Our target was a DUF7336 domain-containing protein from Myxococcia, possibly just one domain of it, with this sequence: MMRKVYVVQHSYEDAEGCDETKFIGVFSSDNAARGAIKRLSLQPGFCERPDDFFVDEYEVDRVHWVEGYVNQFYTPS

Our starting binder was this nanobody: EVQLVESGGGVVQPGGSLRLSCVASRIGYNLEVVAWYRQTPGNQRDWLATINLGGTSVYADSVKGRFTVSRDNAKNTVYLQMNSLRPEDTALYYCRDIIYGYWGQGTLVTVSS

Modelled complex:
């Protein structure tokens, strides 16, 4: 049952096209992740971009790379 | 599924006041952290103010002193009081639940003579 974690970040692209990303934390439940957003949403910096919080779900111990890769820009269809 | 519903928009003269309201569509859904935004055609939504359940609020510099966000927790309602309105305040106004990201459909405010 506890095979999933919830990662919270605050992230936006600045005027130069660079990502400004803050890692908030890793949480055992969606409710805990949302609790972090609740606590930070009125803090300096975060309060000006309250819609830039992201919650992403990940499986614990899951390997996302199951094959090798080739360093070339080619997408066969 | 939760939807937010804004109301109270309309036409006012420069210098006038309006009070917007924001409610949740689902009975039992408790609004906790709510932000107000506004949008003009062709532009991004501008953040205006945020209020939490305890009534702590923060404001964008552009509206400090003219706009006040408040809430009535017994009615599960968040308000935006807009005073000293100017033509540049003409916009579609949205509320948003910051915890889960729910939006309203918006309420139009027009400030013109």
């Amino acid at each position: 049952m506890m095979r999933k974690v919830y990662v919270v970040q605050h992230s936006y692209e600045d005027a130069e096209g660079c990502d400004e990303t803050k890692f908030i934390g890793v949480f055992s439940s969606d409710n805990a992740a949302r609790g972090a957003i609740k606590r930070l949403s009125l803090q300096p910096g975060f309060c000006e971009r309250p819609d830039d919080f992201f919650v992403d779900e990940y499986e614990v111990d899951r390997v996302h790379w199951v094959e090798g890769y080739v360093n070339q820009f080619y997408t066969p269809s | 599924e939760v939807q937010l519903v804004e109301s109270g928009g309309g036409v006012v003269q420069p210098g006038g006041s309006l009070r917007l309201s924001c409610v949740a569509s689902r009975i039992g859904y408790n609004l906790e952290v709510v932000a107000w935004y506004r949008q003009t055609p062709g532009n991004q939504r501008d953040w205006l103010a945020t209020i939490n359940l305890g009534g702590t609020s923060v404001y964008a510099d552009s509206v400090k002193g003219r706009f006040t966000v408040s809430r009535d927790n017994a009615k599960n309602t968040v308000y935006l009081q807009m005073n000293s309105l100017r033509p540049e305040d003409t916009a579609l106004y949205y509320c948003r639940d910051i915890i889960y990201g729910y939006w309203g459909q918006g309420t139009l405010v027009t400030v013109s003579s």

The site on the target ran from a helical stretch bearing R34, I37, K38 and S41, through L42, to C47, E48, P50 and D51. So it offered positive charge at one end, a nonpolar middle and negative charge at the other. I will number both chains sequentially, without an antibody numbering scheme. Every structure and outcome here was computed, and no affinity was measured.

We began with R to Y at position 96, in the binder's CDR3. Carrying this mutation, the nanobody was probably a weaker binder than the current lead, our starting design. R96 had lain against the target's D51 and formed a salt bridge with it, which neutral tyrosine cannot do. That loss may have mattered in this setting, but the model could not place the variant reliably.

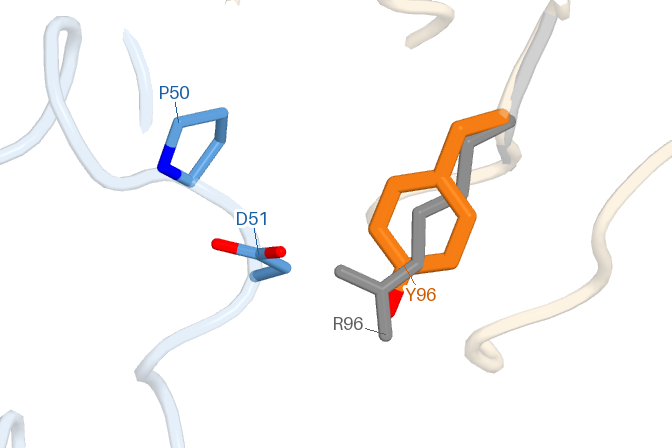
R to Y at position 96, overlaid on the earlier pose near target P50 and D51, with the old side chain gray, the new one orange and target residues blue. These views use one predicted model apiece and draw its polar contacts as dashes; the description keeps to bonds found in a majority of the models.

Next came E to K at position 32, in CDR1. Judged against the current lead, it conferred diminished predicted binding. The binder's E32 had made a salt bridge with the target's K38. No dependable pose emerged, but reversing the charge would presumably have turned that attraction into repulsion.

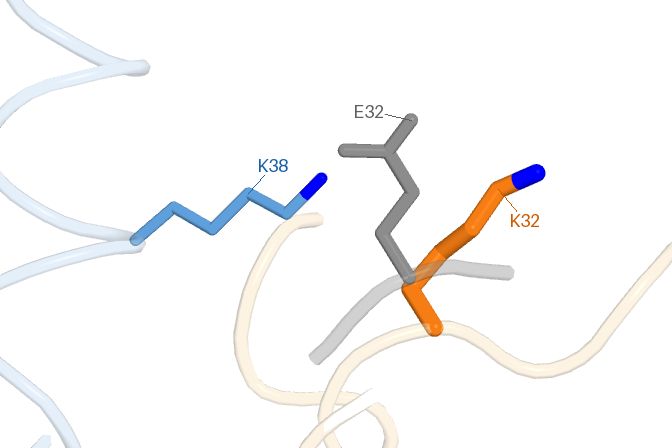
E to K at position 32, with target K38.

Back in CDR3, we had I to K at position 99. In silico, this variant's affinity declined relative to the current lead. I99 had rested on the target's R34, I37 and K38, with a backbone hydrogen bond to R34. The new arrangement was uncertain, though a lysine would plausibly be unwelcome between two positive side chains.

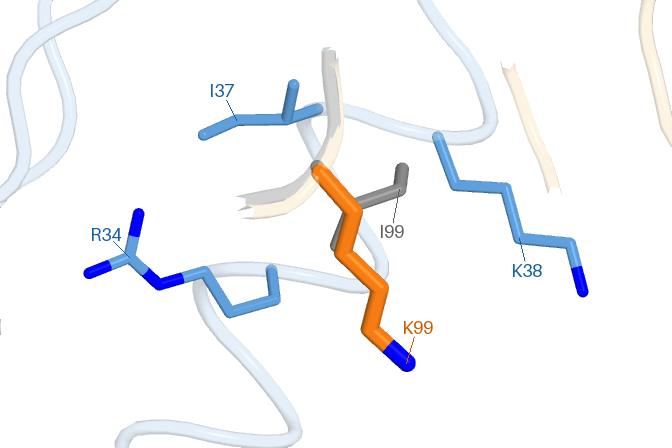
I to K at position 99, overlaid on the earlier pose beside target R34, I37 and K38.

The next candidate combined N to L at position 52 and V to L at position 58, both in CDR2, with I to M at position 98 in CDR3. Next to the current lead, it was predicted to bind worse. The binder's N52 and V58 had met the target's L42, V58 also reached C47, and I98 sat on P50. Nonpolar replacements looked chemically reasonable there, so shape may have been the problem. Without a credible pose, I could not single out any of them.

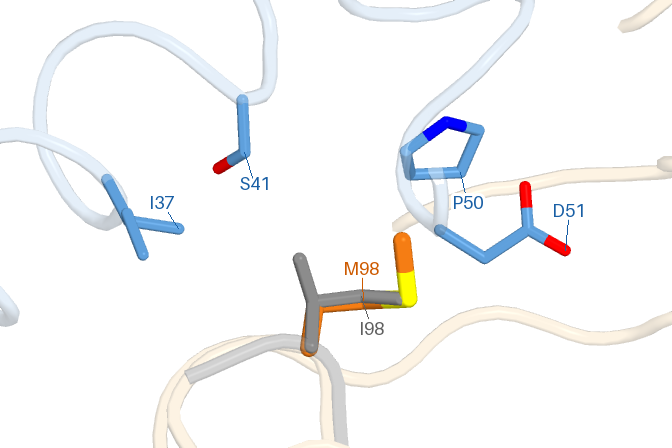
I to M at position 98, overlaid on the earlier pose among target I37, S41, P50 and D51.

Then we had Y to L at position 100, in CDR3. With this mutation, the nanobody was probably a weaker binder than the current lead. Y100 had leaned on the target's R34. An aromatic ring can offer arginine a broad face and a cation–pi attraction, which leucine lacks, but that was only an inference, since the variant's position was unresolved.

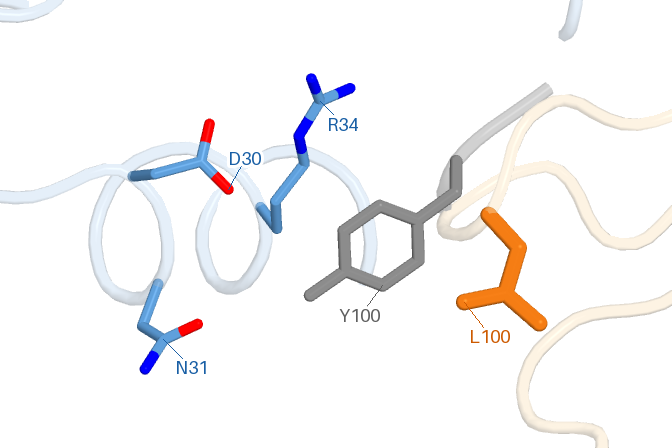
Y to L at position 100, overlaid on the earlier pose near target D30, N31 and R34.

In CDR2, we tried S to H at position 57. Judged against the current lead, it made essentially no change to modelled binding. Serine and histidine alike only grazed the target's L42, suggesting that this position lay at the margin of the interface. We kept the serine.

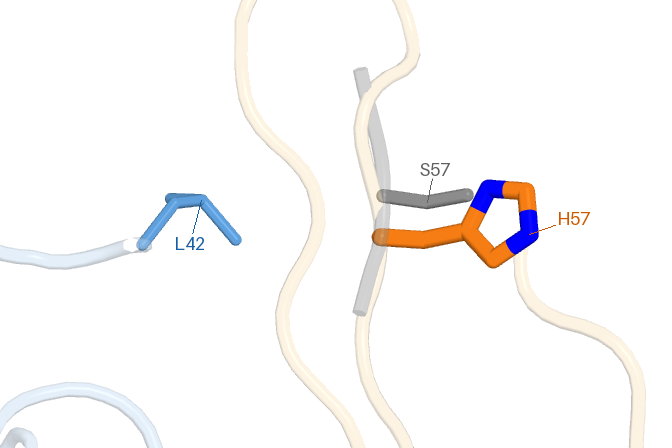
S to H at position 57, with target L42.

Another candidate brought together N to D at position 52, T to S at position 56, in CDR2, and I to L at position 99. In silico, its affinity was on par with the current lead. The binder's D52 still lay against the target's L42, while the smaller S56 merely brushed it. L99 kept the backbone hydrogen bond to the target's R34 and the contacts with I37 and K38, but no longer nestled against R34. The set appeared tolerated, although opposing effects could have cancelled, and we did not keep it.

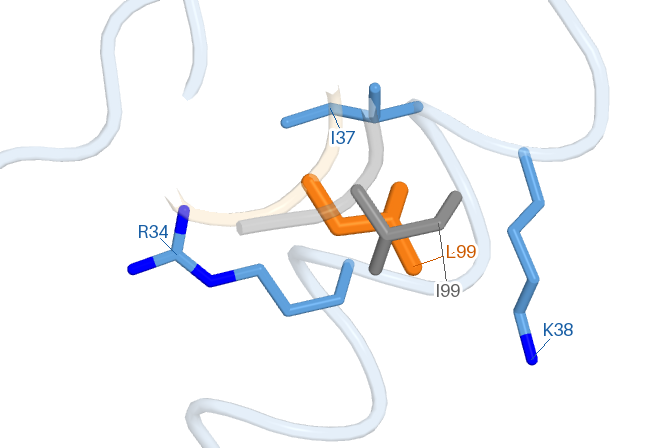
I to L at position 99, with target R34, I37 and K38.

We then took E to D at position 32, along with T to S at position 50 and S to T at position 57 in CDR2. Next to the current lead, this variant was predicted to bind better. The binder's D32 preserved the salt bridge to the target's K38 and now also packed against it. S50 still touched the target's L42, and T57 stayed peripheral. The shorter acid may have made a snugger fit, but the three mutations were not separated, so the credit belonged to the set. All three went into the new lead.

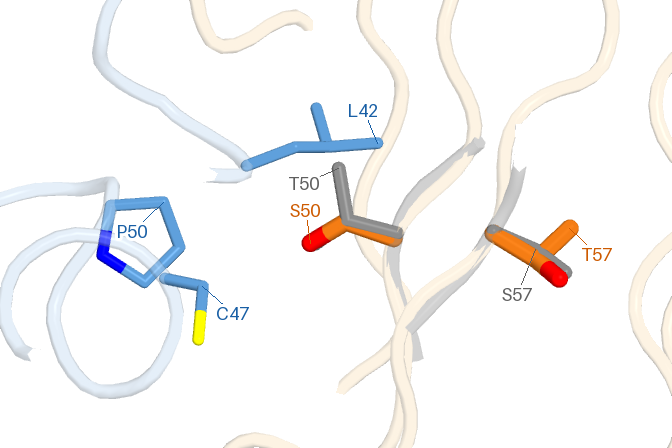
T to S at position 50 and S to T at position 57, with target L42, C47 and P50.

On that background, we revisited R to Y at position 96. Carrying it, the nanobody was probably a stronger binder than the current lead. Arginine's salt bridge to the target's D51 disappeared, as did its hydrogen bond to that residue's backbone, yet tyrosine stayed against D51. The binder's Y37 gained contact with the target's P50, I98 with S41, and W103 with D51. Meanwhile, binder V33 left target K38, and binder I99 left target I37.

The binder seemed to have settled differently, trading a charge pair for broader packing. The same mutation had fared worse in the starting design, so its value apparently depended on the surrounding sequence. We carried Y96 forward.

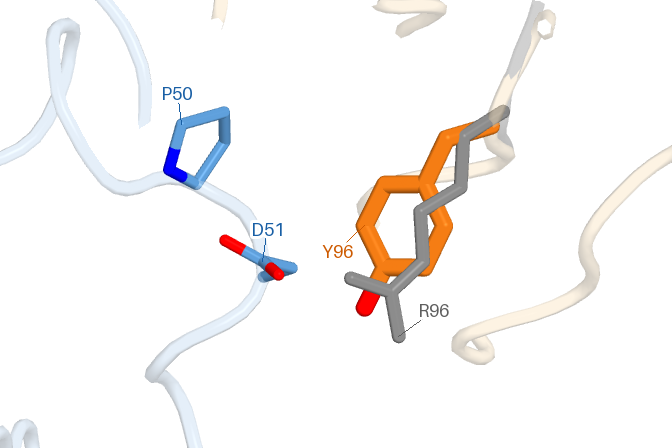
R to Y at position 96, with target P50 and D51.

Next were T to Y at position 56, I to E at position 99 and Y to D at position 100. Judged against the current lead, they conferred greatly diminished predicted binding. Yet the binder's E99 formed a salt bridge with the target's K38, D100 formed one with R34, and Y56 still met L42. Binder V33 regained target K38, and binder V58 shifted from L42 to C47. However, the backbone hydrogen bond from position 99 to the target's R34 was gone, along with the ring at position 100. Perhaps the new charge pairs could not repay those losses and the cost of stripping water from the acids, though Y56 may also have contributed.

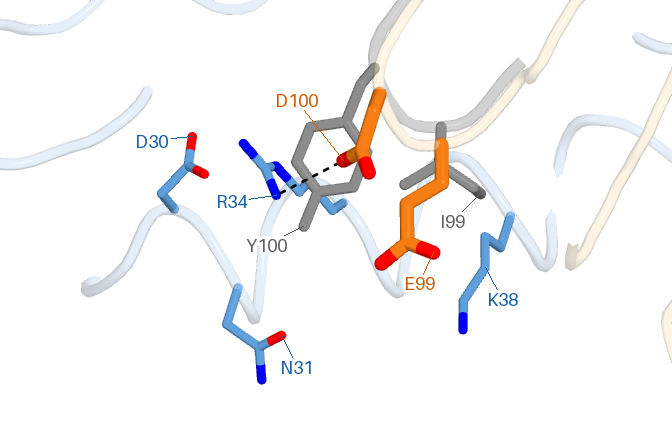
I to E at position 99 and Y to D at position 100, with target D30, N31, R34 and K38.

In CDR1, we tried A to V at position 35. In silico, affinity fell far below that of the current lead. Alanine had only skimmed the target's P50, whereas valine pressed against it. The binder's V58 also picked up target C47, and its I99 picked up target I37. These added contacts did not explain the drop, though a branched side chain may have crowded the spot.

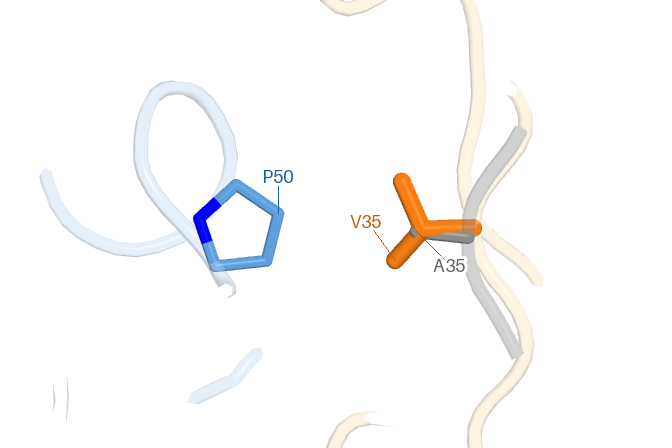
A to V at position 35, with target P50.

Then came D to Y at position 32. Next to the current lead, this variant was expected to bind far worse. The binder's D32 had both packed against the target's K38 and paired with its charge. Tyrosine added bulk and removed the negative charge, either of which might have hurt, and the model found no convincing complex.

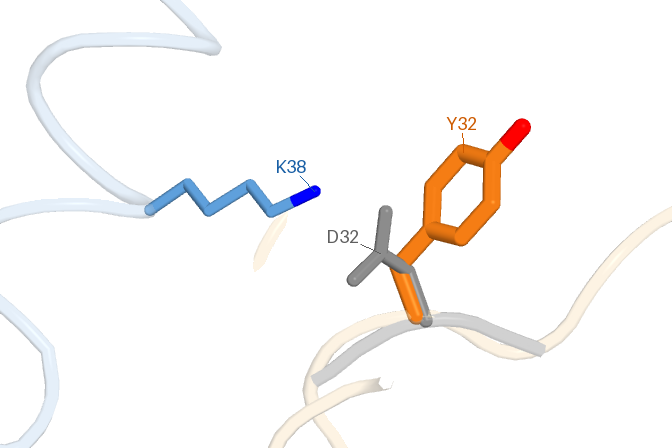
D to Y at position 32, overlaid on the earlier pose beside target K38.

The following candidate had N to S at position 52, V to G at position 58 and I to M at position 99. With these, the nanobody was probably a much weaker binder than the current lead. The first two trimmed side chains that had covered the target's L42, and the third put a flexible chain where isoleucine had met the target's R34 and K38. Lost packing was a plausible cause, but with no trustworthy pose, I could not apportion the effect.

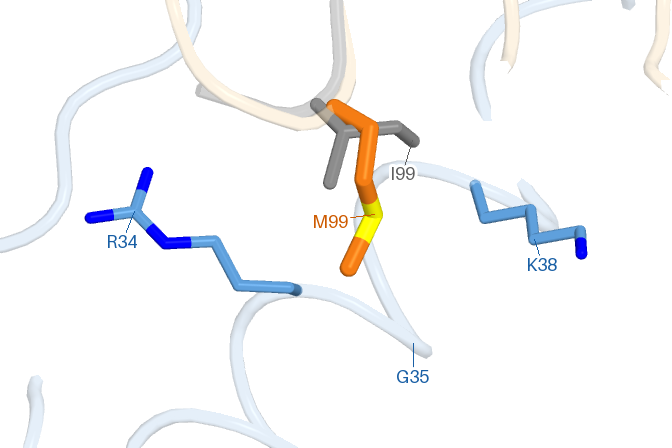
I to M at position 99, overlaid on the earlier pose near target R34, G35 and K38.

We also tried T to D at position 56. Judged against the current lead, it conferred improved predicted binding. Threonine had rested on the target's L42, while aspartate hardly reached it. Elsewhere, the binder's V33 gained contact with the target's K38, A35 with P50, and V58 with C47. The benefit may have come from a slight reseating, although similar contacts had appeared in poorer candidates, so they were not a full explanation. D56 joined the lead.

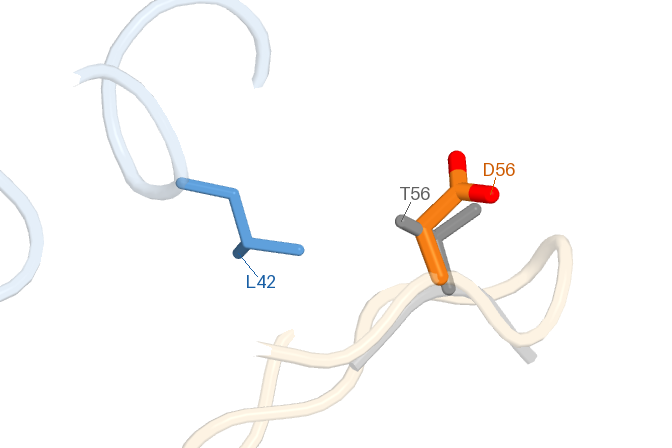
T to D at position 56, with target L42.

Next we had D to L at position 32. In silico, affinity declined steeply relative to the current lead. Leucine is close to aspartate in shape but cannot form its salt bridge with the target's K38. Although the pose was undetermined, this result, alongside those for lysine and tyrosine, pointed to a need for negative charge here.

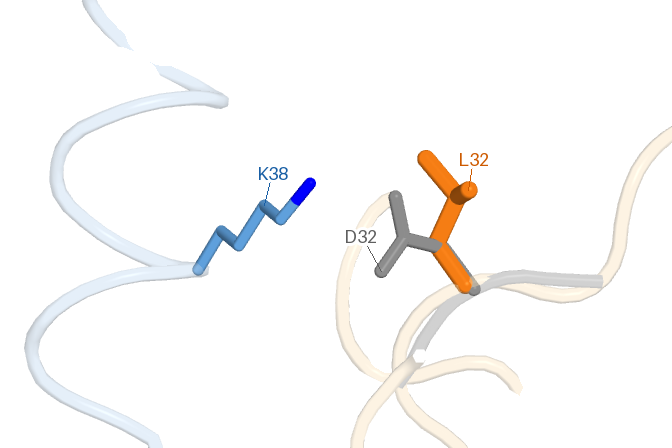
D to L at position 32, overlaid on the earlier pose beside target K38.

Then we took I to D at position 99. Next to the current lead, this variant was predicted to bind worse. The binder's D99 kept the backbone hydrogen bond to the target's R34 and added a salt bridge to K38, but lost its packing against R34. Binder W47 gained a hydrogen bond to the backbone of target C47, and binder A35 came away from target P50. Since charges of both signs had now fared poorly at position 99, its job seemed to be nonpolar packing.

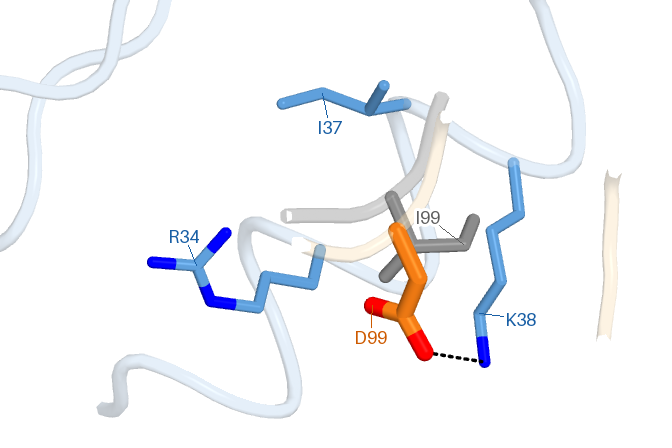
I to D at position 99, with target R34, I37 and K38.

Another candidate combined D to E at position 32, S to Y at position 50 and Y to R at position 96. Carrying these, the nanobody was probably a far weaker binder than the current lead. Two mutations restored starting residues facing the target's K38 and D51. The other put a large ring where serine had lightly touched the target's L42, C47 and P50. Crowding was conceivable, but no reliable pose emerged, and the reversions could have mattered too.

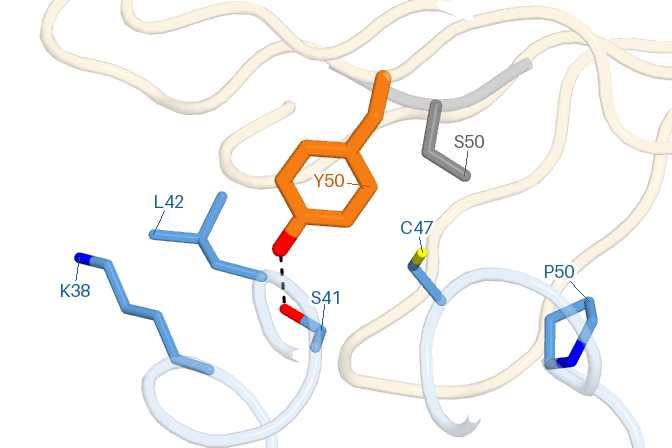
S to Y at position 50, overlaid on the earlier pose among target K38, S41, L42, C47 and P50.

The best design overall therefore carried D32, S50, D56, T57 and Y96. It was predicted to bind far better than the start, with moderate confidence in the modelled interface, and its sequence was: EVQLVESGGGVVQPGGSLRLSCVASRIGYNLDVVAWYRQTPGNQRDWLASINLGGDTVYADSVKGRFTVSRDNAKNTVYLQMNSLRPEDTALYYCYDIIYGYWGQGTLVTVSS

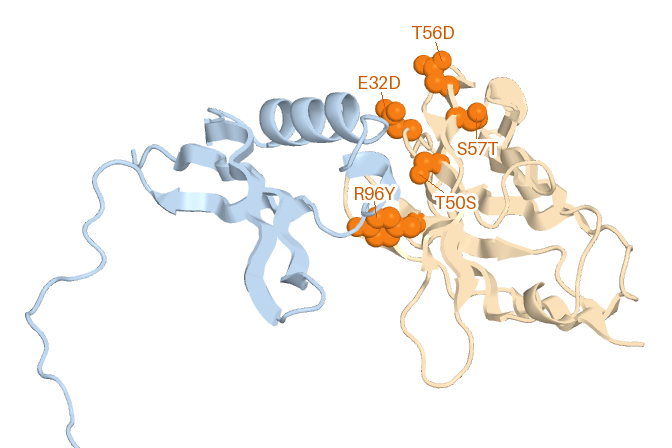
The whole final complex, with the target pale blue, the binder pale orange and the side chains that differ from the start as orange spheres.

So what did this target want? At its positive end, the predictions favored an acid at binder position 32 to pair with target K38, with aspartate in the best design. They favored a branched nonpolar residue at position 99, hydrogen bonding through the backbone to target R34, and tyrosine at position 100 against that same arginine.

Across the middle, the favored design covered target L42 and C47 with binder N52 and V58, and kept position 50 small. Aspartate was preferred to threonine at position 56, while position 57 seemed permissive. Around target P50 and D51, it used the binder's small A35, nonpolar I98 and aromatic W47, Y37 and W103, with Y37 hydrogen bonding to both the backbone and side chain of D51. Tyrosine at position 96 was favored only once positions 32, 50 and 57 had changed.

The predictions argued against losing the acid at position 32, charging position 99, giving up the ring at position 100 and enlarging position 35, and more tentatively against bulk at position 50. Beyond the charge pair between binder D32 and target K38, they favored a well-fitted surface over additional salt bridges.